Interviewer: What is the target, and where does the binder sit?

Designer: The target is Crl, a sigma factor-binding protein from Enterobacterales. The binder, a nanobody, sits against a helix and its neighbouring loops. All structures and outcomes here are computed, with nothing measured in an experiment.

Interviewer: The target sequence is: MTSSLNPTRGKLLKRFAQIGPYIREQQCQESQFFFDCLAVCVNKKVVPEKREFWGWWMKLERNNEQLIYHYQIGLFDKNGDWIHQNISKNDVAESINETLIRFHQFLKTAVSELEMTLIPDEKMNKFPLPIQP

The starting nanobody is: QLQLVESGGGLVQAGGSLRLSCTASGSAILMGWFRQGPGKEREFVAVIFRSSGSAYYVDSVKGRFTISRDNAKNTLYLQMNSLKSEDTAVYYCAAFEYVGSTWTPYWGKGTRVTVSS

Predicted starting complex, target first:
Amino acid sequence: MTSSLNPTRGKLLKRFAQIGPYIREQQCQESQFFFDCLAVCVNKKVVPEKREFWGWWMKLERNNEQLIYHYQIGLFDKNGDWIHQNISKNDVAESINETLIRFHQFLKTAVSELEMTLIPDEKMNKFPLPIQP
Amino acid sequence: QLQLVESGGGLVQAGGSLRLSCTASGSAILMGWFRQGPGKEREFVAVIFRSSGSAYYVDSVKGRFTISRDNAKNTLYLQMNSLKSEDTAVYYCAAFEYVGSTWTPYWGKGTRVTVSS
Repeated sequence: MTSSLNPTRGKLLKRFAQIGPYIREQQCQESQFFFDCLAVCVNKKVVPEKREFWGWWMKLERNNEQLIYHYQIGLFDKNGDWIHQNISKNDVAESINETLIRFHQFLKTAVSELEMTLIPDEKMNKFPLPIQP
Repeated sequence: QLQLVESGGGLVQAGGSLRLSCTASGSAILMGWFRQGPGKEREFVAVIFRSSGSAYYVDSVKGRFTISRDNAKNTLYLQMNSLKSEDTAVYYCAAFEYVGSTWTPYWGKGTRVTVSS
């Protein structure tokens, strides 16, 4: 019988932490999980505490056996905030999107192992990932 | 606009092999293969990044298909081994450019692959 349709929040957190150093537990809520990746340093010559990074963040919203994801590619600024900013350099865009595609693949595997379904938020305003299921 | 021309499709026996090619009119940071089987939606098969050469595959083709690209010739390949009837589809070459925080897709016209028993 379908006994594992509702894993606990703790079980989800434990499994998501095994994907890699992406989950930000301090920014997670009861039914929402937050991940980010600081993929490419903007300027390595700036002192570490003022460095900015191109990257992405992703939120999962739990609805029963579904996890609805929403992501944004952008800039992690020197104040520690994610902001939307266009990426003009193709090598930067390549690096960011490769990390996001890889993470999405690992996340899909983890969610499937938990007998849940990972689906994109239909309300996203941005071009979806090229290889989304 | 980026032009993509596929070739190499055809009729092949189950268990056989086929190699698809796609020539692009320019360089794209992400290229890949998608396919549309009879009565199905277009599905992802494989993609490959220009600089890293990292490749990603749908689970159903892992270990059987190999994507590669020759950046000097702007040519994308798909080596398909151990073909199954489920692989019967029109295969589309795709290229993706990243402009203004969005991916812009470009598609070929497709090449038909038929796998017979």

Numbering is sequential along each chain, rather than by an antibody scheme. What does the first substitution, F96L, do?

Designer: Predicted affinity stays about level, so the starting design remains the running best. Binder Phe96 rests against Crl's Pro130, whereas leucine only grazes Crl's Asn97 and Pro128. That ring contact appears dispensable.

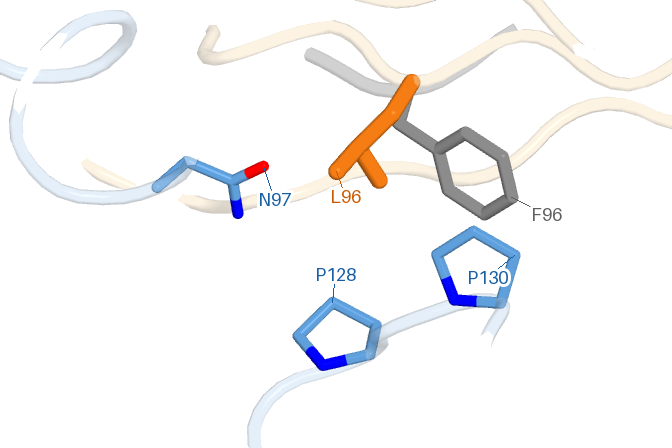
F96L beside target Asn97, Pro128 and Pro130, with the old side chain gray, the new one orange and target residues blue. Only one of the repeated predictions is pictured each time, with dashes for its possible hydrogen bonds; the discussion ignores those that don't recur across predictions.

Interviewer: And the same exchange elsewhere, F49L?

Designer: It is predicted to weaken binding. Binder Phe49 lies along the target helix, against Glu94, Asn97, Glu98 and Ile101. With leucine, the nanobody has no reliable placement, suggesting that hydrophobicity alone cannot replace a broad, flat ring.

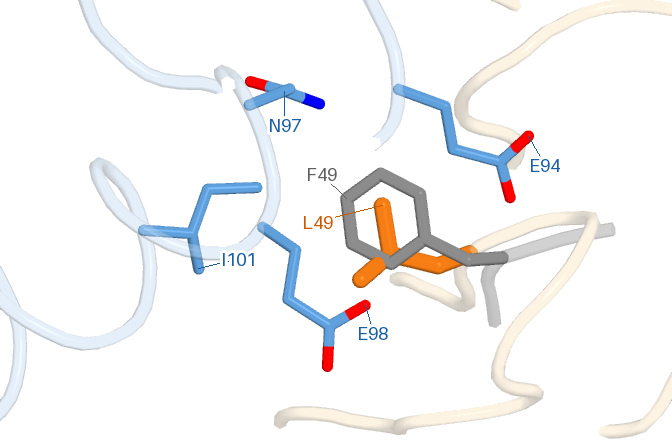
F49L beside target Glu94, Asn97, Glu98 and Ile101.

Interviewer: What about F49R?

Designer: Predicted affinity falls sharply. Arginine could in principle pair with Crl's Glu94 or Glu98, but no dependable pose emerges. A flexible, charged chain seems a poor replacement for the ring covering them.

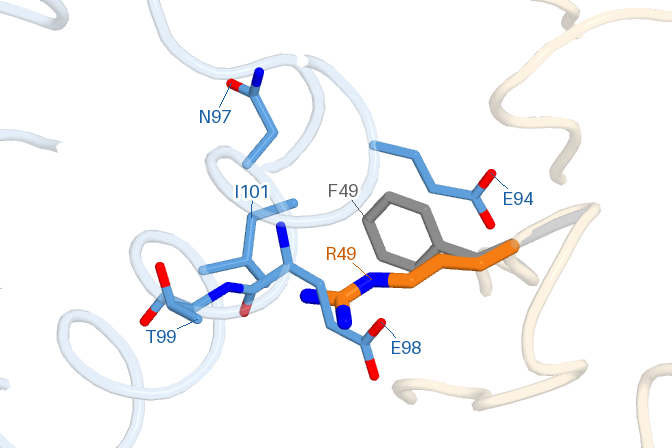
F49R laid onto the earlier pose, near target Glu94, Asn97, Glu98 and Ile101.

Interviewer: And F49Y?

Designer: This is predicted to strengthen binding and becomes the running best. Tyrosine keeps a ring against Crl's Glu94, Asn97 and Glu98, loses Ile101, and adds a hydrogen bond to Asn97. Elsewhere, binder Phe34 meets target Ile131, and binder Tyr98 bonds to the backbone of target Ile87. Binder Trp103 trades target Asn97 for Ala93, and binder Ser101 loses its bond to target Asn86. The gain may therefore reach beyond the new hydroxyl's own bond.

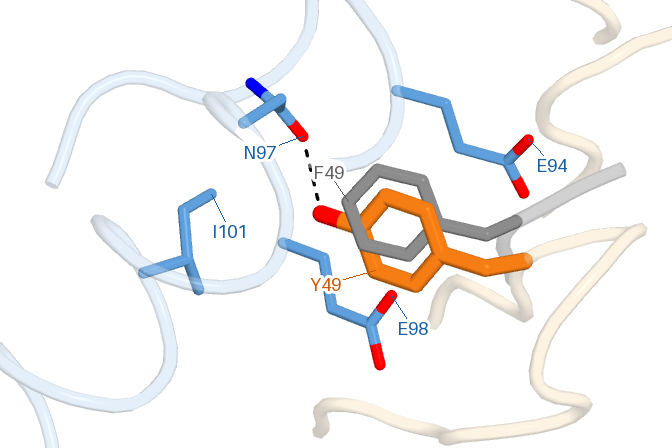
F49Y beside target Glu94, Asn97, Glu98 and Ile101.

Interviewer: With Tyr49 carried forward, how do S51T, S52D, Y98E and S101E fare together?

Designer: The design is far less likely to bind, by the model. In the running best, the three serines hydrogen-bond to Crl's Glu94, Glu98 and Ile87 backbone, respectively, while binder Tyr98 lies where the target loop joins the helix. The variant cannot be placed reliably. Adding three carboxylates near an acidic helix may cause repulsion, but no single substitution can be blamed.

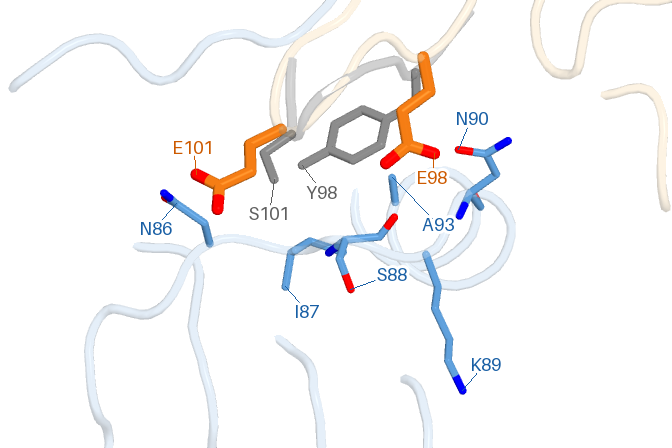
Y98E and S101E laid onto the earlier pose, near target Asn86, Ile87, Asn90 and Ala93.

Interviewer: What does S101Q do alone?

Designer: It leaves predicted affinity essentially unchanged and is not kept. Serine's hydrogen bond to the backbone of Crl's Ile87 gives way to glutamine leaning against neighbouring Asn86, apparently an even trade.

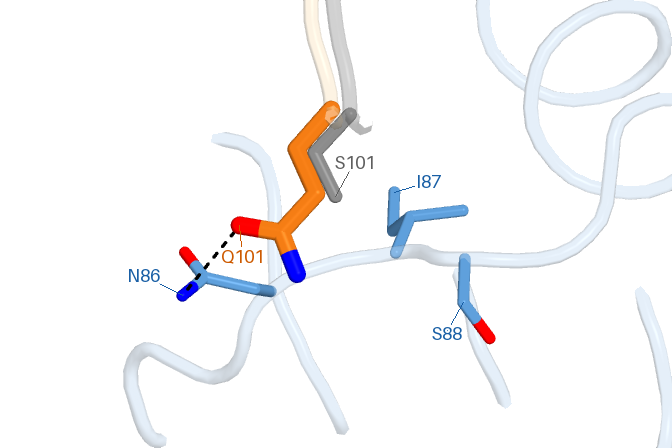
S101Q beside target Asn86, Ile87 and Ser88.

Interviewer: What happens with Y49N?

Designer: It is predicted to weaken binding greatly. Asparagine can form hydrogen bonds, but it cannot span Crl's Glu94, Asn97 and Glu98 as tyrosine does, and the pose becomes uncertain. The missing ring is the likely cause.

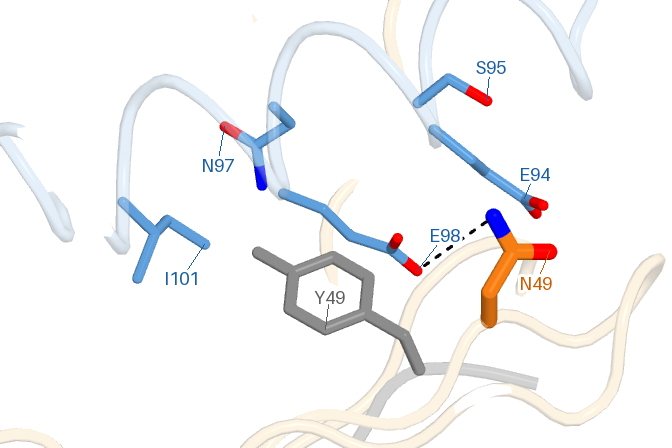
Y49N beside target Glu94, Asn97, Glu98 and Ile101.

Interviewer: And Y49S?

Designer: Predicted affinity again falls steeply, with no trustworthy pose. Serine retains a hydroxyl but lacks tyrosine's reach toward Crl's Asn97 and its surface against the helix. The single substitutions here all point to an aromatic preference.

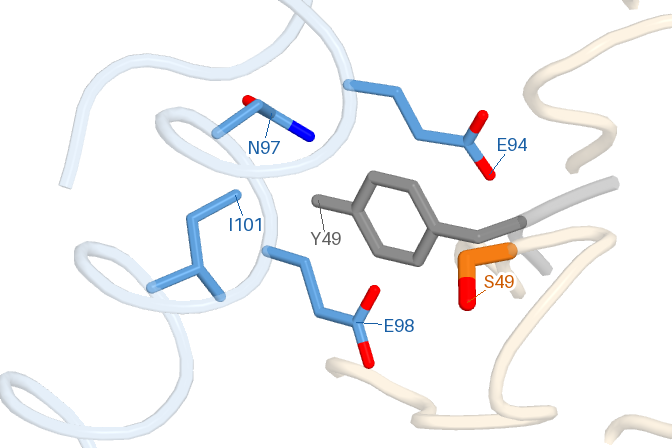
Y49S beside target Glu94, Asn97, Glu98 and Ile101.

Interviewer: How does W103F compare?

Designer: By the model, it is much less likely to bind. Binder Trp103 bridges Crl's helix, at Ala93 and Glu94, and its loop, at Leu129 and Pro130. Phenylalanine instead touches target Asn97 and Phe127, the nanobody shifts, and binder Ile29 loses target Glu94. The smaller ring probably cannot fill the same gap.

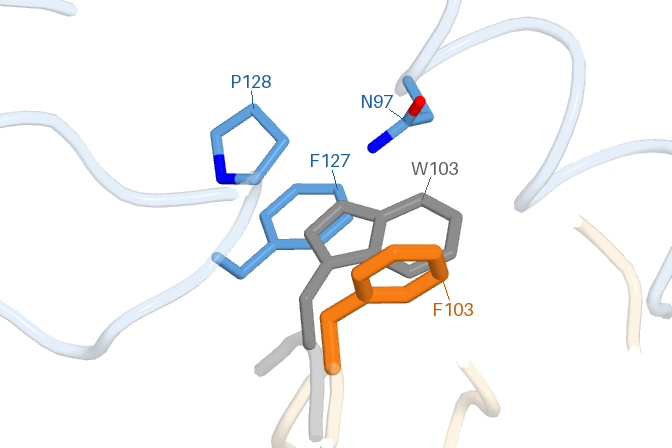
W103F with the old binder laid onto the new pose, near target Asn97, Phe127 and Pro128.

Interviewer: What about Y49F, V99A, G100F and T104P in one trial?

Designer: Together they are predicted to weaken binding severely. Binder Phe49 loses the hydrogen bond to Crl's Asn97 but regains Ile101. The other three positions have no stable contacts beforehand, and Pro104 still has none. Binder Ala99 now touches target Asn97, while binder Phe100 meets target Tyr71, Asn97, Ile101 and Pro130, its backbone bonding to Asn97.

The nanobody moves, however, separating its Leu30 from target Pro130 and its Phe34 and Val47 from target Ile131. Those losses may outweigh the gains, or replacing glycine and adding proline may strain the binder loop.

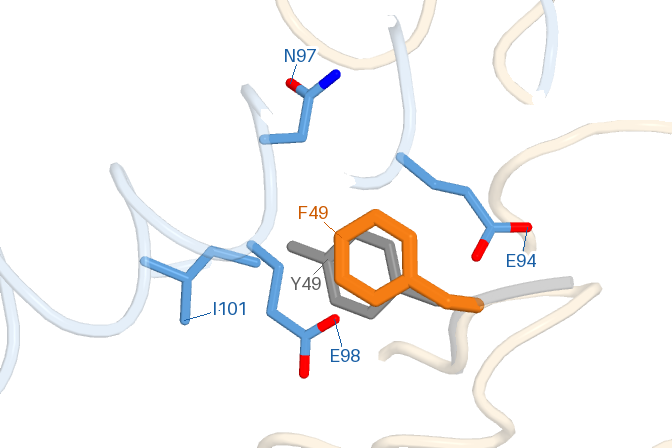
Y49F with the old binder laid onto the new pose, near target Glu94, Asn97, Glu98 and Ile101.

Interviewer: And Y49N, S52R, Y98H and S101Y together?

Designer: Predicted affinity falls. In an altered pose, binder Asn49 bonds to target Asn97 but covers less helix. Binder Arg52 forms a salt bridge with target Glu98 in place of serine's hydrogen bond. Binder His98 and Tyr101 give up the bonds to Crl's Ile87 backbone and both reach its strand at Ile73. Binder Trp103 loses target Ala93, Glu94 and Leu129. The new contacts may partly offset Y49N, which fares worse alone, but their contributions cannot be separated.

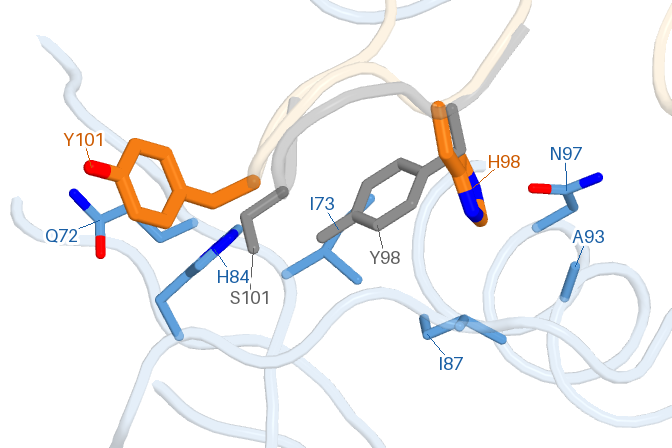
Y98H and S101Y with the old binder laid onto the new pose, near target Gln72, Ile73, His84 and Ala93.

Interviewer: What does S51R do?

Designer: The design is about as likely to bind, by the model, so the running best still carries only F49Y. Arginine loses serine's side-chain hydrogen bond to Crl's Glu94, keeps the backbone one, and lies against Crl's Asp91 and Glu94. Despite the opposite charges, no salt bridge appears.

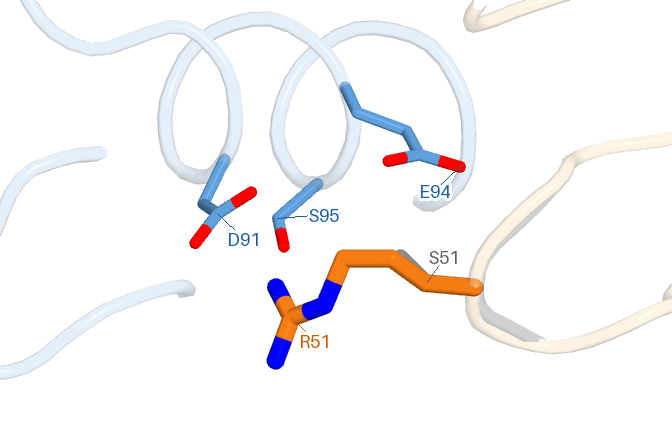
S51R beside target Asp91, Glu94 and Ser95.

Interviewer: And the opposite charge, S51D?

Designer: Predicted affinity drops a long way. Where serine hydrogen-bonds to Crl's Glu94, aspartate would bring two negative charges together, and no convincing pose remains. Since arginine is tolerated, repulsion is a likelier explanation than size.

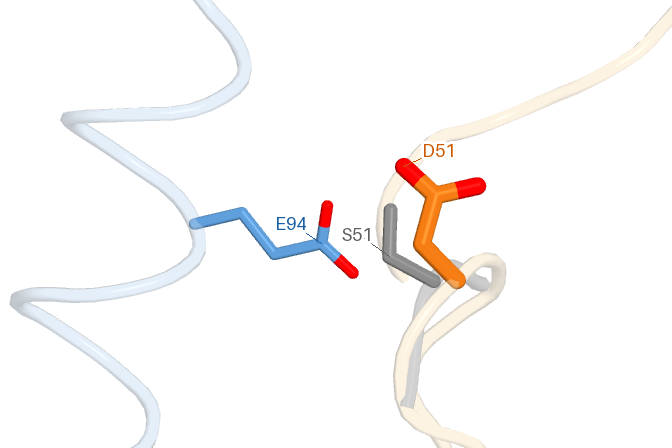
S51D laid onto the earlier pose, near target Glu94.

Interviewer: How about Y98T?

Designer: It is predicted to weaken binding markedly. Binder Tyr98 bonds to the backbone of Crl's Ile87 and covers Ile87, Ser88, Asn90 and Ala93. Short, branched threonine probably cannot span that stretch, and the nanobody's placement becomes unclear.

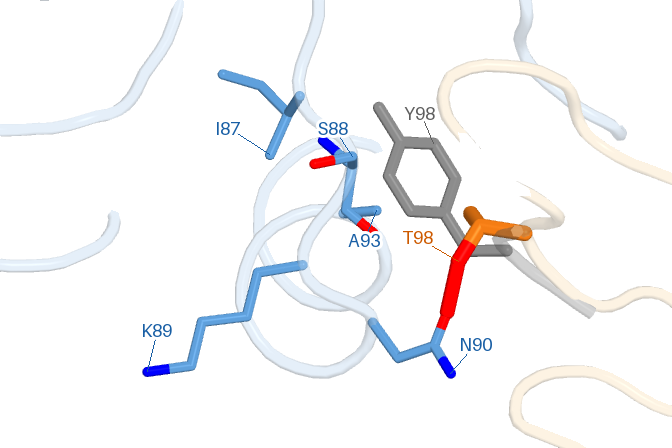
Y98T beside target Ile87, Ser88, Asn90 and Ala93.

Interviewer: What comes of combining I29L, Y49F, S51L and S101N?

Designer: Predicted affinity rises greatly, making this the running best. Binder Leu29 keeps isoleucine's contacts with target Asn90 and Glu94. Binder Phe49 exchanges the bond to target Asn97 for contact with Ile101. Binder Leu51 loses serine's side-chain bond but keeps the backbone bond to target Glu94, nestling against Asn90, Asp91 and Glu94. Binder Asn101 hydrogen-bonds to Crl's backbone at Ile73, Gln85 and Ile87, where serine reaches only Ile87.

The pose also adjusts. Binder Ser52 and Tyr56 gain bonds to target Glu94 and Glu98, respectively, while binder Tyr98 leaves target Ile87 and binder Trp103 leaves target Ala93. Asparagine's amide, both donor and acceptor, may suit the exposed backbone, and leucine may add useful surface, but this trial isolates neither.

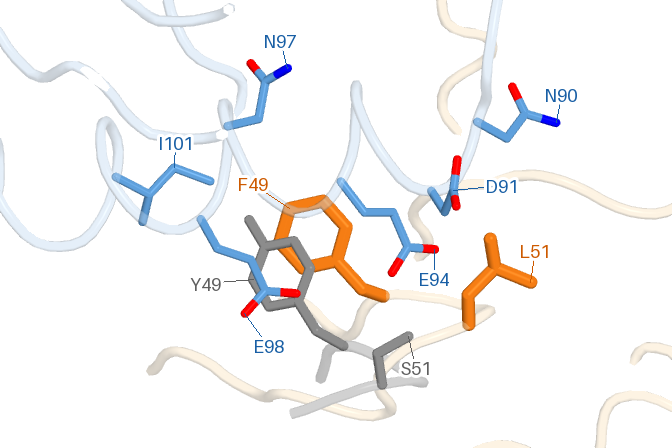
Y49F and S51L beside target Asn90, Asp91, Glu94, Asn97, Glu98 and Ile101.

Interviewer: On that background, what does Y98F do?

Designer: Predicted binding is about the same, so tyrosine stays. Here it touches Crl's Ala93 and hydrogen-bonds to Asn97, whereas phenylalanine settles among Crl's Ile73, Ile87 and Ala93. Hydrophobic contact seems to compensate for the lost hydroxyl.

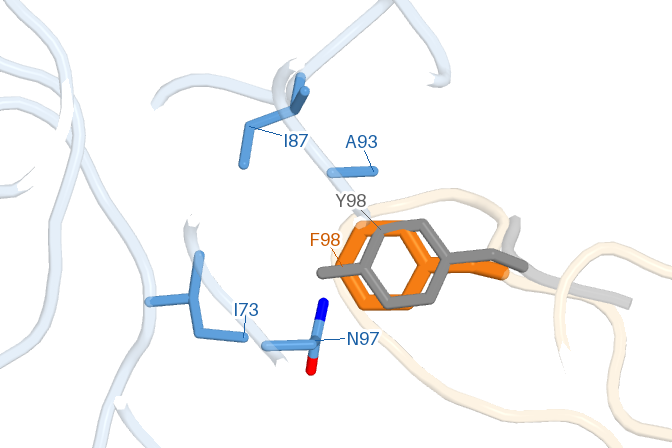
Y98F beside target Ile73, Ile87, Ala93 and Asn97.

Interviewer: Which design is best overall?

Designer: The one carrying I29L, S51L and S101N, with position 49 back at its original phenylalanine. It is far more likely to bind than the starting nanobody, by the model, and its interface is predicted with confidence.

Its sequence is: QLQLVESGGGLVQAGGSLRLSCTASGSALLMGWFRQGPGKEREFVAVIFRLSGSAYYVDSVKGRFTISRDNAKNTLYLQMNSLKSEDTAVYYCAAFEYVGNTWTPYWGKGTRVTVSS

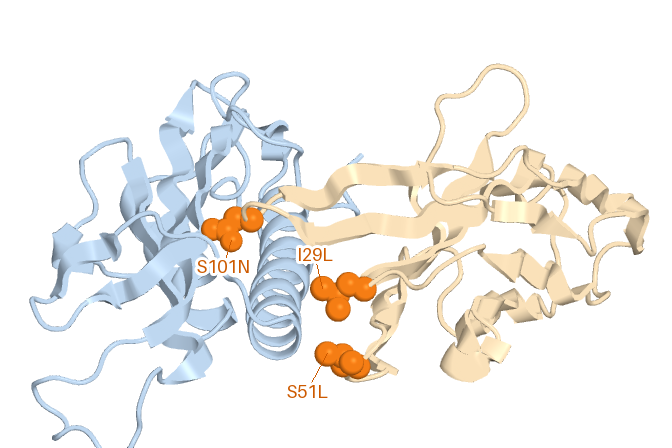
The whole final complex, with Crl pale blue, the nanobody pale orange and the side chains of I29L, S51L and S101N as orange spheres.

Interviewer: So what does this target want from a binder?

Designer: The predictions favor large aromatic side chains around Crl's helix: phenylalanine or tyrosine at binder positions 49 and 98, and tryptophan at 103, bridging to target Pro130. Around them, the binder's backbone at 50 to 52 and its Ser52, Ser54 and Tyr56 side chains offer hydrogen bonds to target Glu94 and Glu98. Binder Leu30, Phe44 and Val47 give hydrophobic cover to target Pro130 and Ile131. Leucines at 29 and 51 and asparagine at 101 are favored as a set, alongside Phe49.

The predictions argue against removing the rings at 49 or 98, shrinking the ring at 103, or placing negative charge beside target Glu94. They also suggest judging new contacts together with whatever those contacts displace.